A surface that mixes greasy aromatic rings with long, positively charged side chains poses an awkward problem: a binder has to cover the rings without burying the charges unpaired. The site here is of that kind, on a ShKT domain-containing protein from Rhabditida, and the binder is a nanobody. Every structure and binding outcome below is computed, not measured.

Target sequence: MAFSSRNKPIIYIAVLPCCRDRFGQFACQALRKSQPATFEKRCLSDHDFHTIDCCMECRSYIENNKIDPDNARSLFKAPQVCKDKRSIFFCRKFKTNGIGKFSCADAQFAIRVCRASCGYCSDLIYGVEKVAPPCQ

Starting nanobody: QVQLVETGGGLVQAGGSLRLSCAASGNILDLSLLGWFRQAPGKQRELVAAILDEEIIHYADSVKGRFTISRDNTKGSVYLQMNSLKPEDTAVYYCAALPDSDTRPPYWYWGRGTQVTVSS

Predicted structure:
Amino acid sequence: MAFSSRNKPIIYIAVLPCCRDRFGQFACQALRKSQPATFEKRCLSDHDFHTIDCCMECRSYIENNKIDPDNARSLFKAPQVCKDKRSIFFCRKFKTNGIGKFSCADAQFAIRVCRASCGYCSDLIYGVEKVAPPCQ
Amino acid sequence: QVQLVETGGGLVQAGGSLRLSCAASGNILDLSLLGWFRQAPGKQRELVAAILDEEIIHYADSVKGRFTISRDNTKGSVYLQMNSLKPEDTAVYYCAALPDSDTRPPYWYWGRGTQVTVSS
């Protein structure tokens, strides 16, 4: 079948959420000050901590300490084990017809619960040049 | 089969508080999306709050900061703490569960509802 529809539906394309400290700016700063070695390790090896929980604080830490991007490269790839934490039937229900924060448009739901179904297992999403902008 | 029973509704003065409880049967609710919906006379049923776990919670804008949802998987229960109640919160409140299933599309299960009336 070679025909392309002129009225193609809008296709959801997964993008990293905008960058902010979803734990709270002061909470992320306090963790950095009280447990600096643990904070650094999590920024460099914990995908969800870096991309969701303390995104701005991790980005600031990496930039201010001039950390080689190659040392953080694992954060710009899909996790080695990349799967949904709920059944595919559960995740499909929220892929196009979510309710509130339970949809692939919400970063915490998409990445923490339905990562594969929401399209967050492709390395293309984690490319260095596709770093999410700061939230406004 | 999932059964949901709400308790804790009643009549309360504006500014007051109520705590709704919902007892859920069935072991499969550990991974369920649990929530509270409400329906005022002449209006459509609307989502009030829903919880998947402690980190993934949704509140309707009209109740943010006033209502708190929580769940206790050990007791199979979900709760809605309602503070600073307003007359527009008057409605029948329904507990709802969307169980996770790896064999069939999940369907919402509904309780019978409990009336909440907030007088001015």

Numbering runs sequentially along each chain rather than following an antibody scheme. Mutations are always in the nanobody, and each step is made from, and compared with, the best design so far, which I call the incumbent.

Step 1 combines Leu52→Lys in CDR2 with Asp100→Trp in CDR3. Leu52 rests on target Arg86 and Val113, while Asp100 lies against Arg86, Ser87 and Phe90 and hydrogen-bonds to Ser87. Predicted binding is much weaker, and no reliable pose emerges. Lysine probably sits badly beside an arginine, and tryptophan is unlikely to reproduce aspartate's hydrogen bonds, so either could be responsible. The starting design stays.

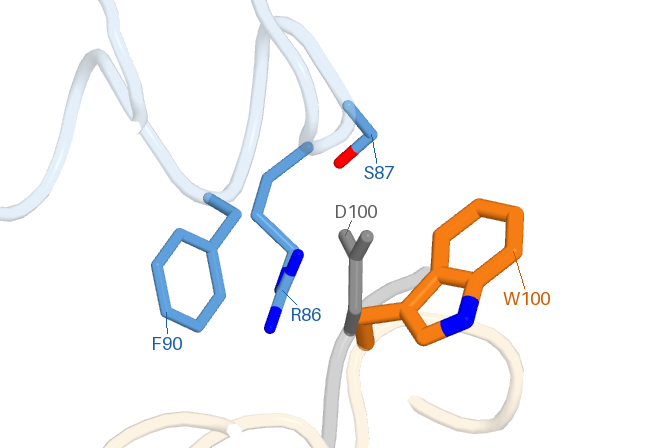
Asp100→Trp laid onto the earlier pose near Arg86, Ser87 and Phe90, with the old side chain gray, the new one orange and target residues blue. Throughout, dashed lines are the polar contacts of just the one model drawn; the text follows the consensus of the predictions, so the two can differ.

Step 2 makes Glu55→Asp in CDR2 and Leu98→Phe in CDR3. Glu55 forms a salt bridge with target Arg112, and Leu98 touches Lys93 and Phe94. The pair is predicted to boost binding and gives a new incumbent. Asp55 pairs with both Arg22 and Arg112, and Phe98 extends its reach to Phe90. Elsewhere, binder Asp53 gains a salt bridge to Arg86, while Leu52 meets Phe90 and Ile56 meets Arg112. Better charge pairing and fuller coverage of the rings are both plausible causes.

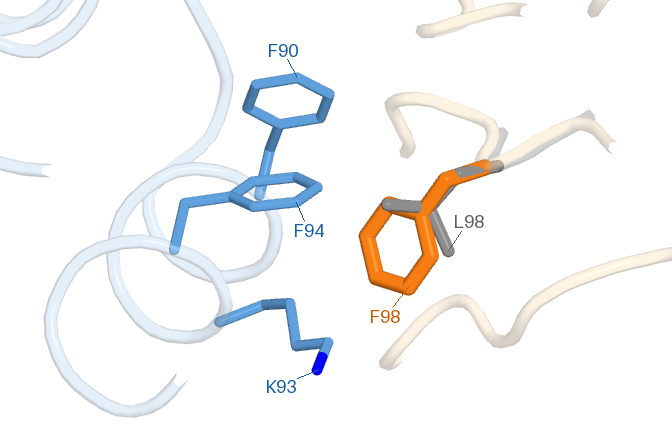
Leu98→Phe with target Phe90, Lys93 and Phe94.

Step 3 is Pro99→Arg alone, at a CDR3 residue that only grazes target Phe90. It scores far below the incumbent and is dropped. The arginine finds no lasting partner, and although Asp100 adds a backbone hydrogen bond to Ser87, the binder loses the contacts of Leu33 with Phe90, Asp55 with Arg22 and Ile56 with Arg112. In this background, replacing the rigid proline may shift how the loops sit.

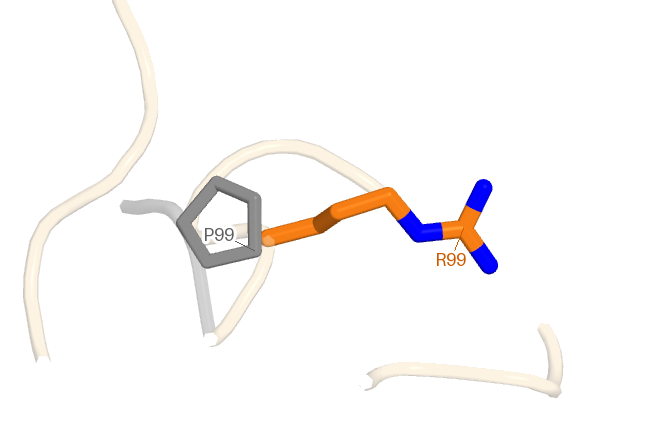
Pro99→Arg, with no target residue near enough to draw.

Step 4 brings Ala50→Val in CDR2 and Pro105→Val in CDR3, where the old residues lie against target Phe102 and Phe89, respectively. This is a much poorer predicted binder, so neither is kept. Val50 still meets Phe102, but Val105 hardly reaches Phe89. Crowding at position 50 or loss of the proline's loop shape could account for it.

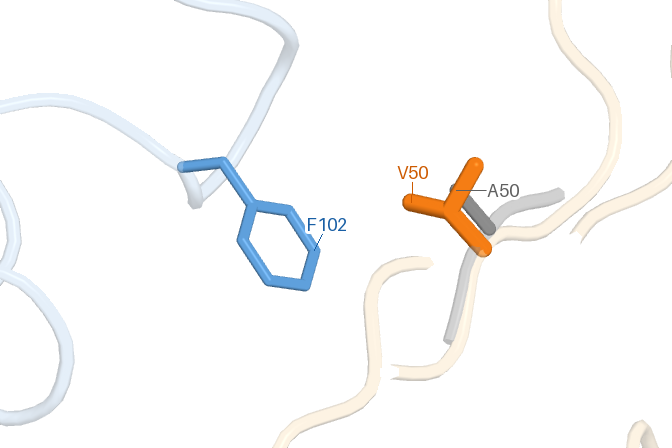
Ala50→Val beside target Phe102.

Step 5 tries Leu34→Met in CDR1, Asp55→Glu and Arg104→Glu in CDR3. Leu34 has no stable contact, Asp55 bridges target Arg22 and Arg112, and Arg104 brushes Phe89. Predicted binding is essentially unchanged, and the incumbent stays. Met34 and Glu104 remain peripheral, while Glu55 gives up the salt bridges and just skims Gln108. The Asp53 bridge to Arg86 and the Leu52 contact with Phe90 also go, but binder Ser32 picks up both target residues, which may compensate.

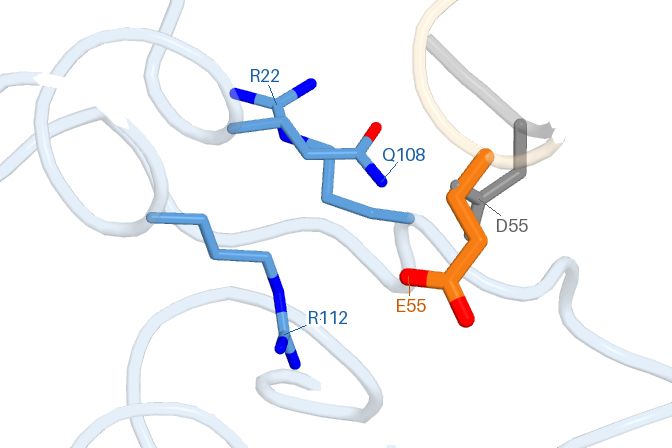
Asp55→Glu with target Arg22, Gln108 and Arg112.

Step 6 pairs Asp55→Trp with Phe98→Glu. Asp55 holds target Arg22 and Arg112, and Phe98 covers Phe90, Lys93 and Phe94. The variant scores far below the incumbent and is discarded. It has no trustworthy pose, but the chemistry suggests a mismatch: an acid is removed from the arginines, and another is placed against aromatic rings, where even the nearby lysine may not repay the cost of burial.

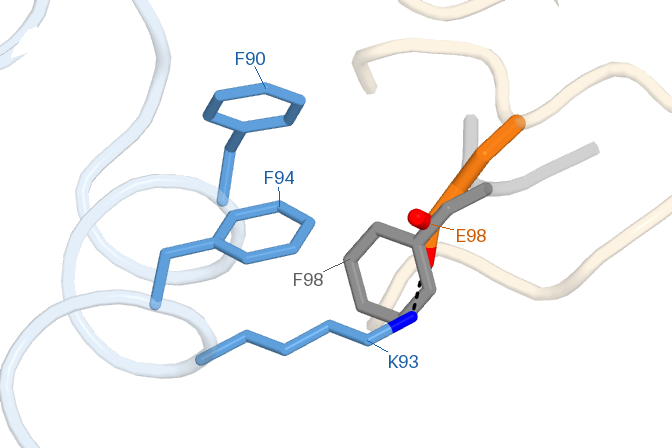
Phe98→Glu with target Phe90, Lys93 and Phe94.

Step 7 introduces Leu33→Pro in CDR1 and Phe98→Trp. Leu33 touches target Phe90, Phe94 and Phe102, and Phe98 shares the first two along with Lys93. The combination is predicted to diminish binding sharply and is not carried forward. Trp98 keeps the same partners, but Pro33 loses Phe94, and framework Phe37 leaves target Ile99. Asp53 switches from Arg86 to Arg112, Asp55 loses Arg22, and Leu52 gains Phe109. A constrained backbone, a bigger ring or both seem to reseat the binder.

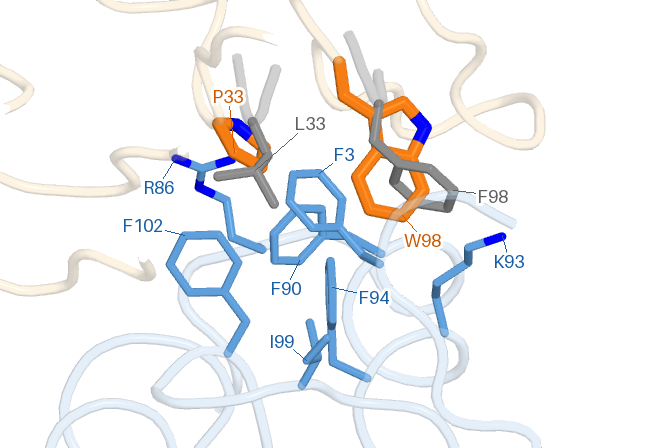
Leu33→Pro and Phe98→Trp among target residues including Phe90, Lys93, Phe94 and Phe102.

Step 8 combines Ala50→Val with Thr103→Ala in CDR3. Ala50 sits against target Phe102, whereas Thr103 scarcely touches Phe89. Predicted binding is far weaker, with no dependable pose, and the incumbent is retained. Val50 has now appeared in two large losses, which suggests limited room there, although it is never tested alone.

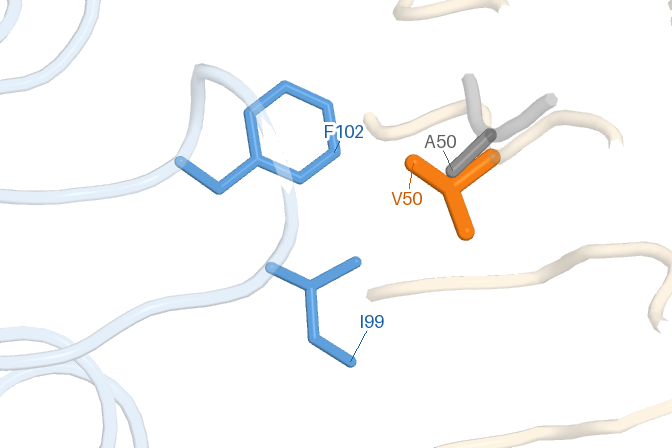
Ala50→Val near target Ile99 and Phe102.

Step 9 makes Leu31→Lys in CDR1 and Ile56→Leu in CDR2. In the incumbent, Leu31 only brushes target Arg86, and Ile56 rests on Phe102 and Arg112. The variant scores above the incumbent and replaces it. Lys31 lies along Arg86 and hydrogen-bonds to it through its own backbone, as Leu31 does in the starting design. Leu56 keeps Phe102 and trades Arg112 for Gln108. Any gain probably reflects fit, since lysine offers arginine no charge attraction.

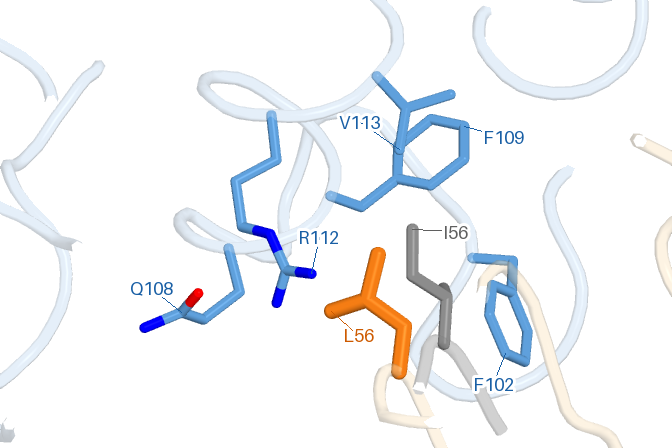
Ile56→Leu with target Phe102, Gln108, Phe109, Arg112 and Val113.

Step 10 tries Leu56→Pro, Phe98→Asn and Pro99→Asp. Leu56 touches target Phe102 and Gln108, Phe98 covers Phe90, Lys93 and Phe94, and Pro99 grazes Phe90. The result is a far poorer predicted binder and is set aside. Pro56 adds Phe109, and Lys93 gains hydrogen bonds from Asn98 and the backbones of binder Asp99 and Asp102. However, position 98 loses Phe90, Asp55 loses Arg112, and Asp100 no longer packs against Arg86 or Ser87. The new polar contacts apparently cannot make up for what is lost.

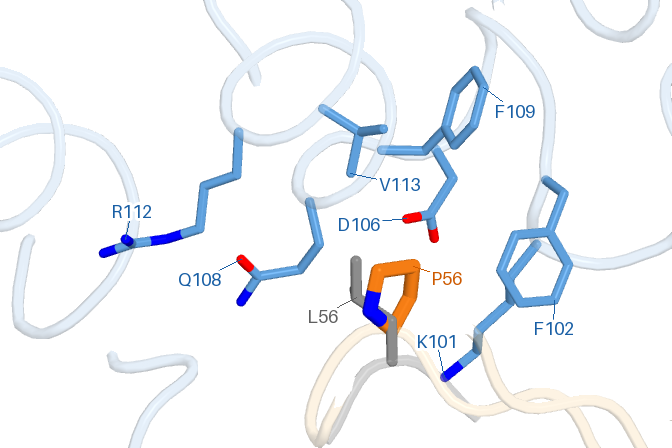
Leu56→Pro among target residues including Phe102, Gln108, Phe109 and Arg112.

Step 11 joins Leu33→Arg to Thr103→Ser. Leu33 sits among target Phe90, Phe94 and Phe102, while Thr103 is at the fringe by Phe89. The variant scores far below the incumbent, lacks a credible pose and is dropped. The likelier cause is arginine, whose charge is costly to bury among phenylalanines.

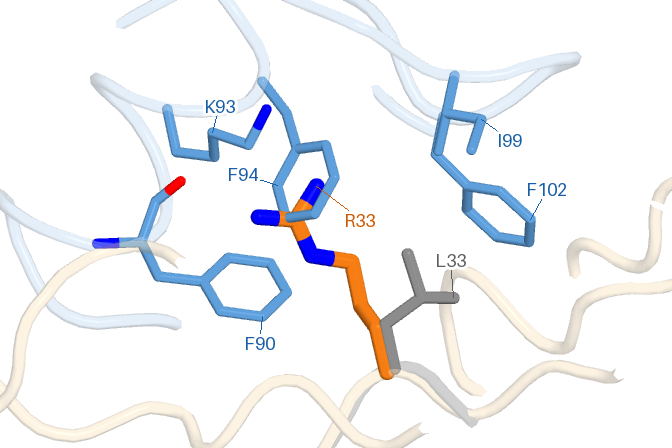
Leu33→Arg laid onto the earlier pose near target Phe90, Lys93, Phe94, Ile99 and Phe102.

Step 12 is Leu52→Ile alone, where leucine now contacts target Phe90, Phe102, Phe109 and Val113. Predicted binding is stronger, making this the incumbent. Ile52 retains only Phe102 and Phe109, and binder Leu33 loses Phe90, so the contacts do not explain the gain. Isoleucine's branching near the backbone might suit the local conformation.

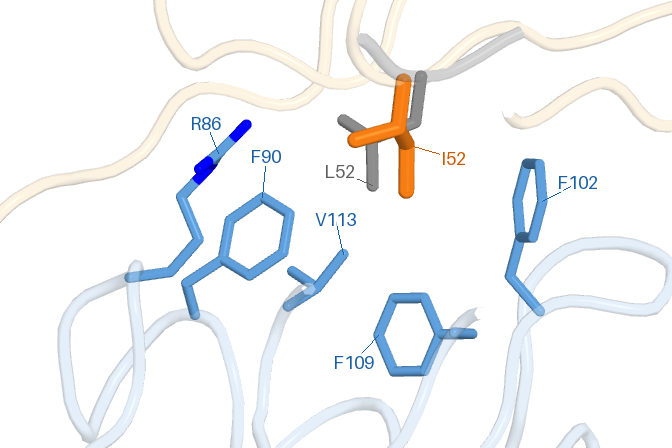
Leu52→Ile with target Arg86, Phe90, Phe102, Phe109 and Val113.

Step 13 makes Ile52→Pro and His58→Ser, both in CDR2. Ile52 touches target Phe102 and Phe109, and His58 lies along Gly100, Lys101 and Phe102, hydrogen-bonding to the Lys101 backbone. Together they are predicted to diminish binding greatly, and neither is kept. No convincing pose results. Proline may distort CDR2, and serine is probably too short to replace the histidine ring.

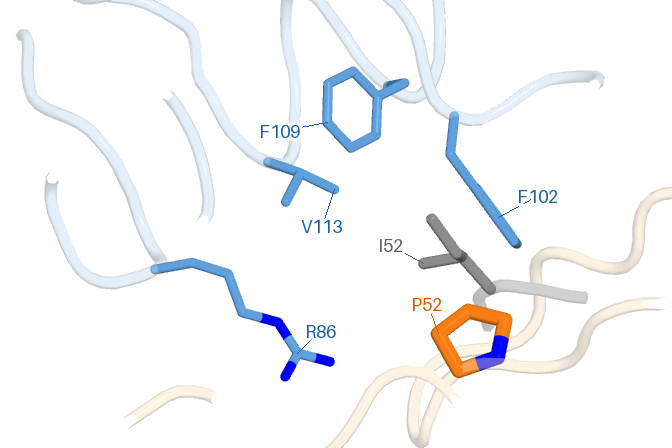
Ile52→Pro with target Arg86, Phe102, Phe109 and Val113.

Step 14 combines Ile52→Pro, Asp100→Asn and Arg104→Tyr. Ile52 rests on target Phe102 and Phe109, Asp100 grips Ser87 beside Arg86 and Phe90, and Arg104 skims Phe89. Predicted binding is much weaker, again without a reliable pose, so the incumbent stands. Pro52 is the suspect shared with the previous step, but removing a negative charge next to Arg86 could also hurt.

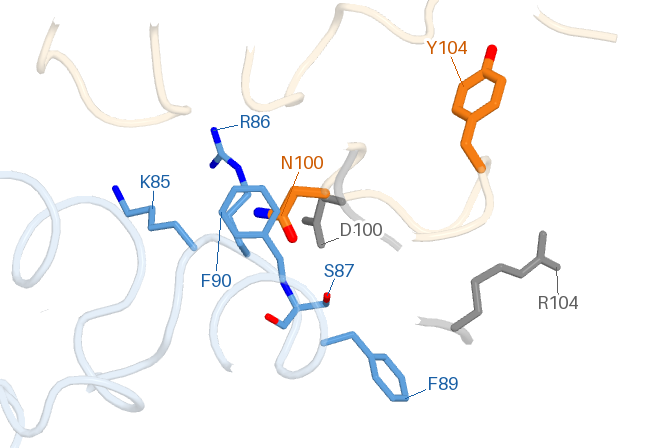
Asp100→Asn and Arg104→Tyr laid onto the earlier pose near target Lys85, Arg86, Ser87, Phe89 and Phe90.

Step 15 brings Ile28→Thr and Ser32→Ala in CDR1 together with Pro99→Arg. Neither CDR1 residue has a lasting target contact, and Pro99 grazes Phe90. This is a better predicted binder and becomes the incumbent. The new residues make no firmer contacts than the old, although Ile52 gains Phe90 and Ala50 loses Phe102. The cause is unclear and probably indirect. Since Pro99→Arg alone scores far below its parent in step 3, its effect seems to depend on the surrounding sequence.

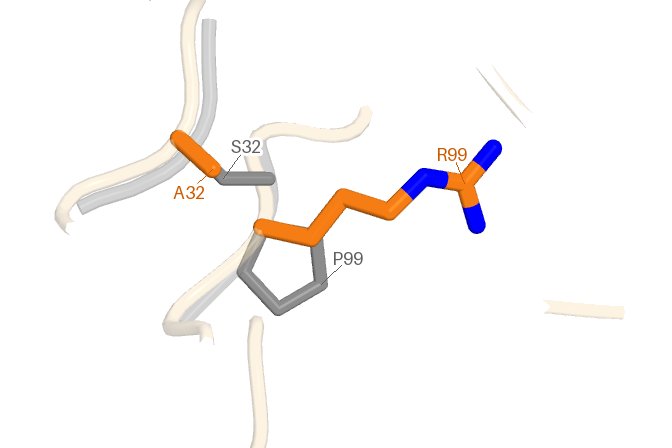
Pro99→Arg and Ser32→Ala, with no target residue near enough to draw.

That design is the best overall, scoring far above the start with a confidently modelled interface. It carries Ile28→Thr, Leu31→Lys, Ser32→Ala, Leu52→Ile, Glu55→Asp, Ile56→Leu, Leu98→Phe and Pro99→Arg.

Final nanobody: QVQLVETGGGLVQAGGSLRLSCAASGNTLDKALLGWFRQAPGKQRELVAAIIDEDLIHYADSVKGRFTISRDNTKGSVYLQMNSLKPEDTAVYYCAAFRDSDTRPPYWYWGRGTQVTVSS

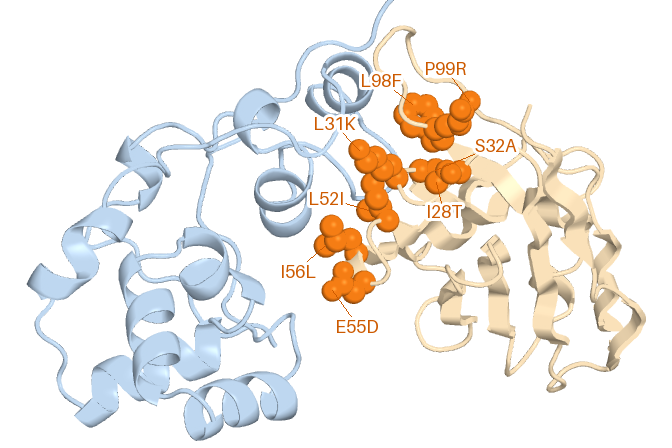
The final complex, with the target pale blue, the binder pale orange and side chains that differ from the start as orange spheres.

For this target, the predictions favor a hydrophobic center with polar contacts around it. Binder Leu33, Ile52, Leu56 and Phe98 cover the patch formed by target Phe90, Phe94, Ile99, Phe102 and Phe109, with branched aliphatic chains at the first three positions and an aromatic ring at the fourth. Binder Leu47 and Trp108 help cover Ile99, and Pro105 and Pro106 lie on Phe89.

At the edge, the favored design pairs binder Asp53 with target Arg86 and Asp55 with Arg112, though step 5 suggests such salt bridges can be traded. Binder Asp100 and Ser101 hydrogen-bond to target Ser87, His58 to the Lys101 backbone, and the Lys31 backbone to Arg86.

The predictions lean against charge or proline at binder positions 33 and 52, polar residues at 98, extra bulk at 50, and replacing His58 or Asp100. Those warnings all come from combined mutations, so the blame on any one is provisional, and position 99 needs rechecking in each new background.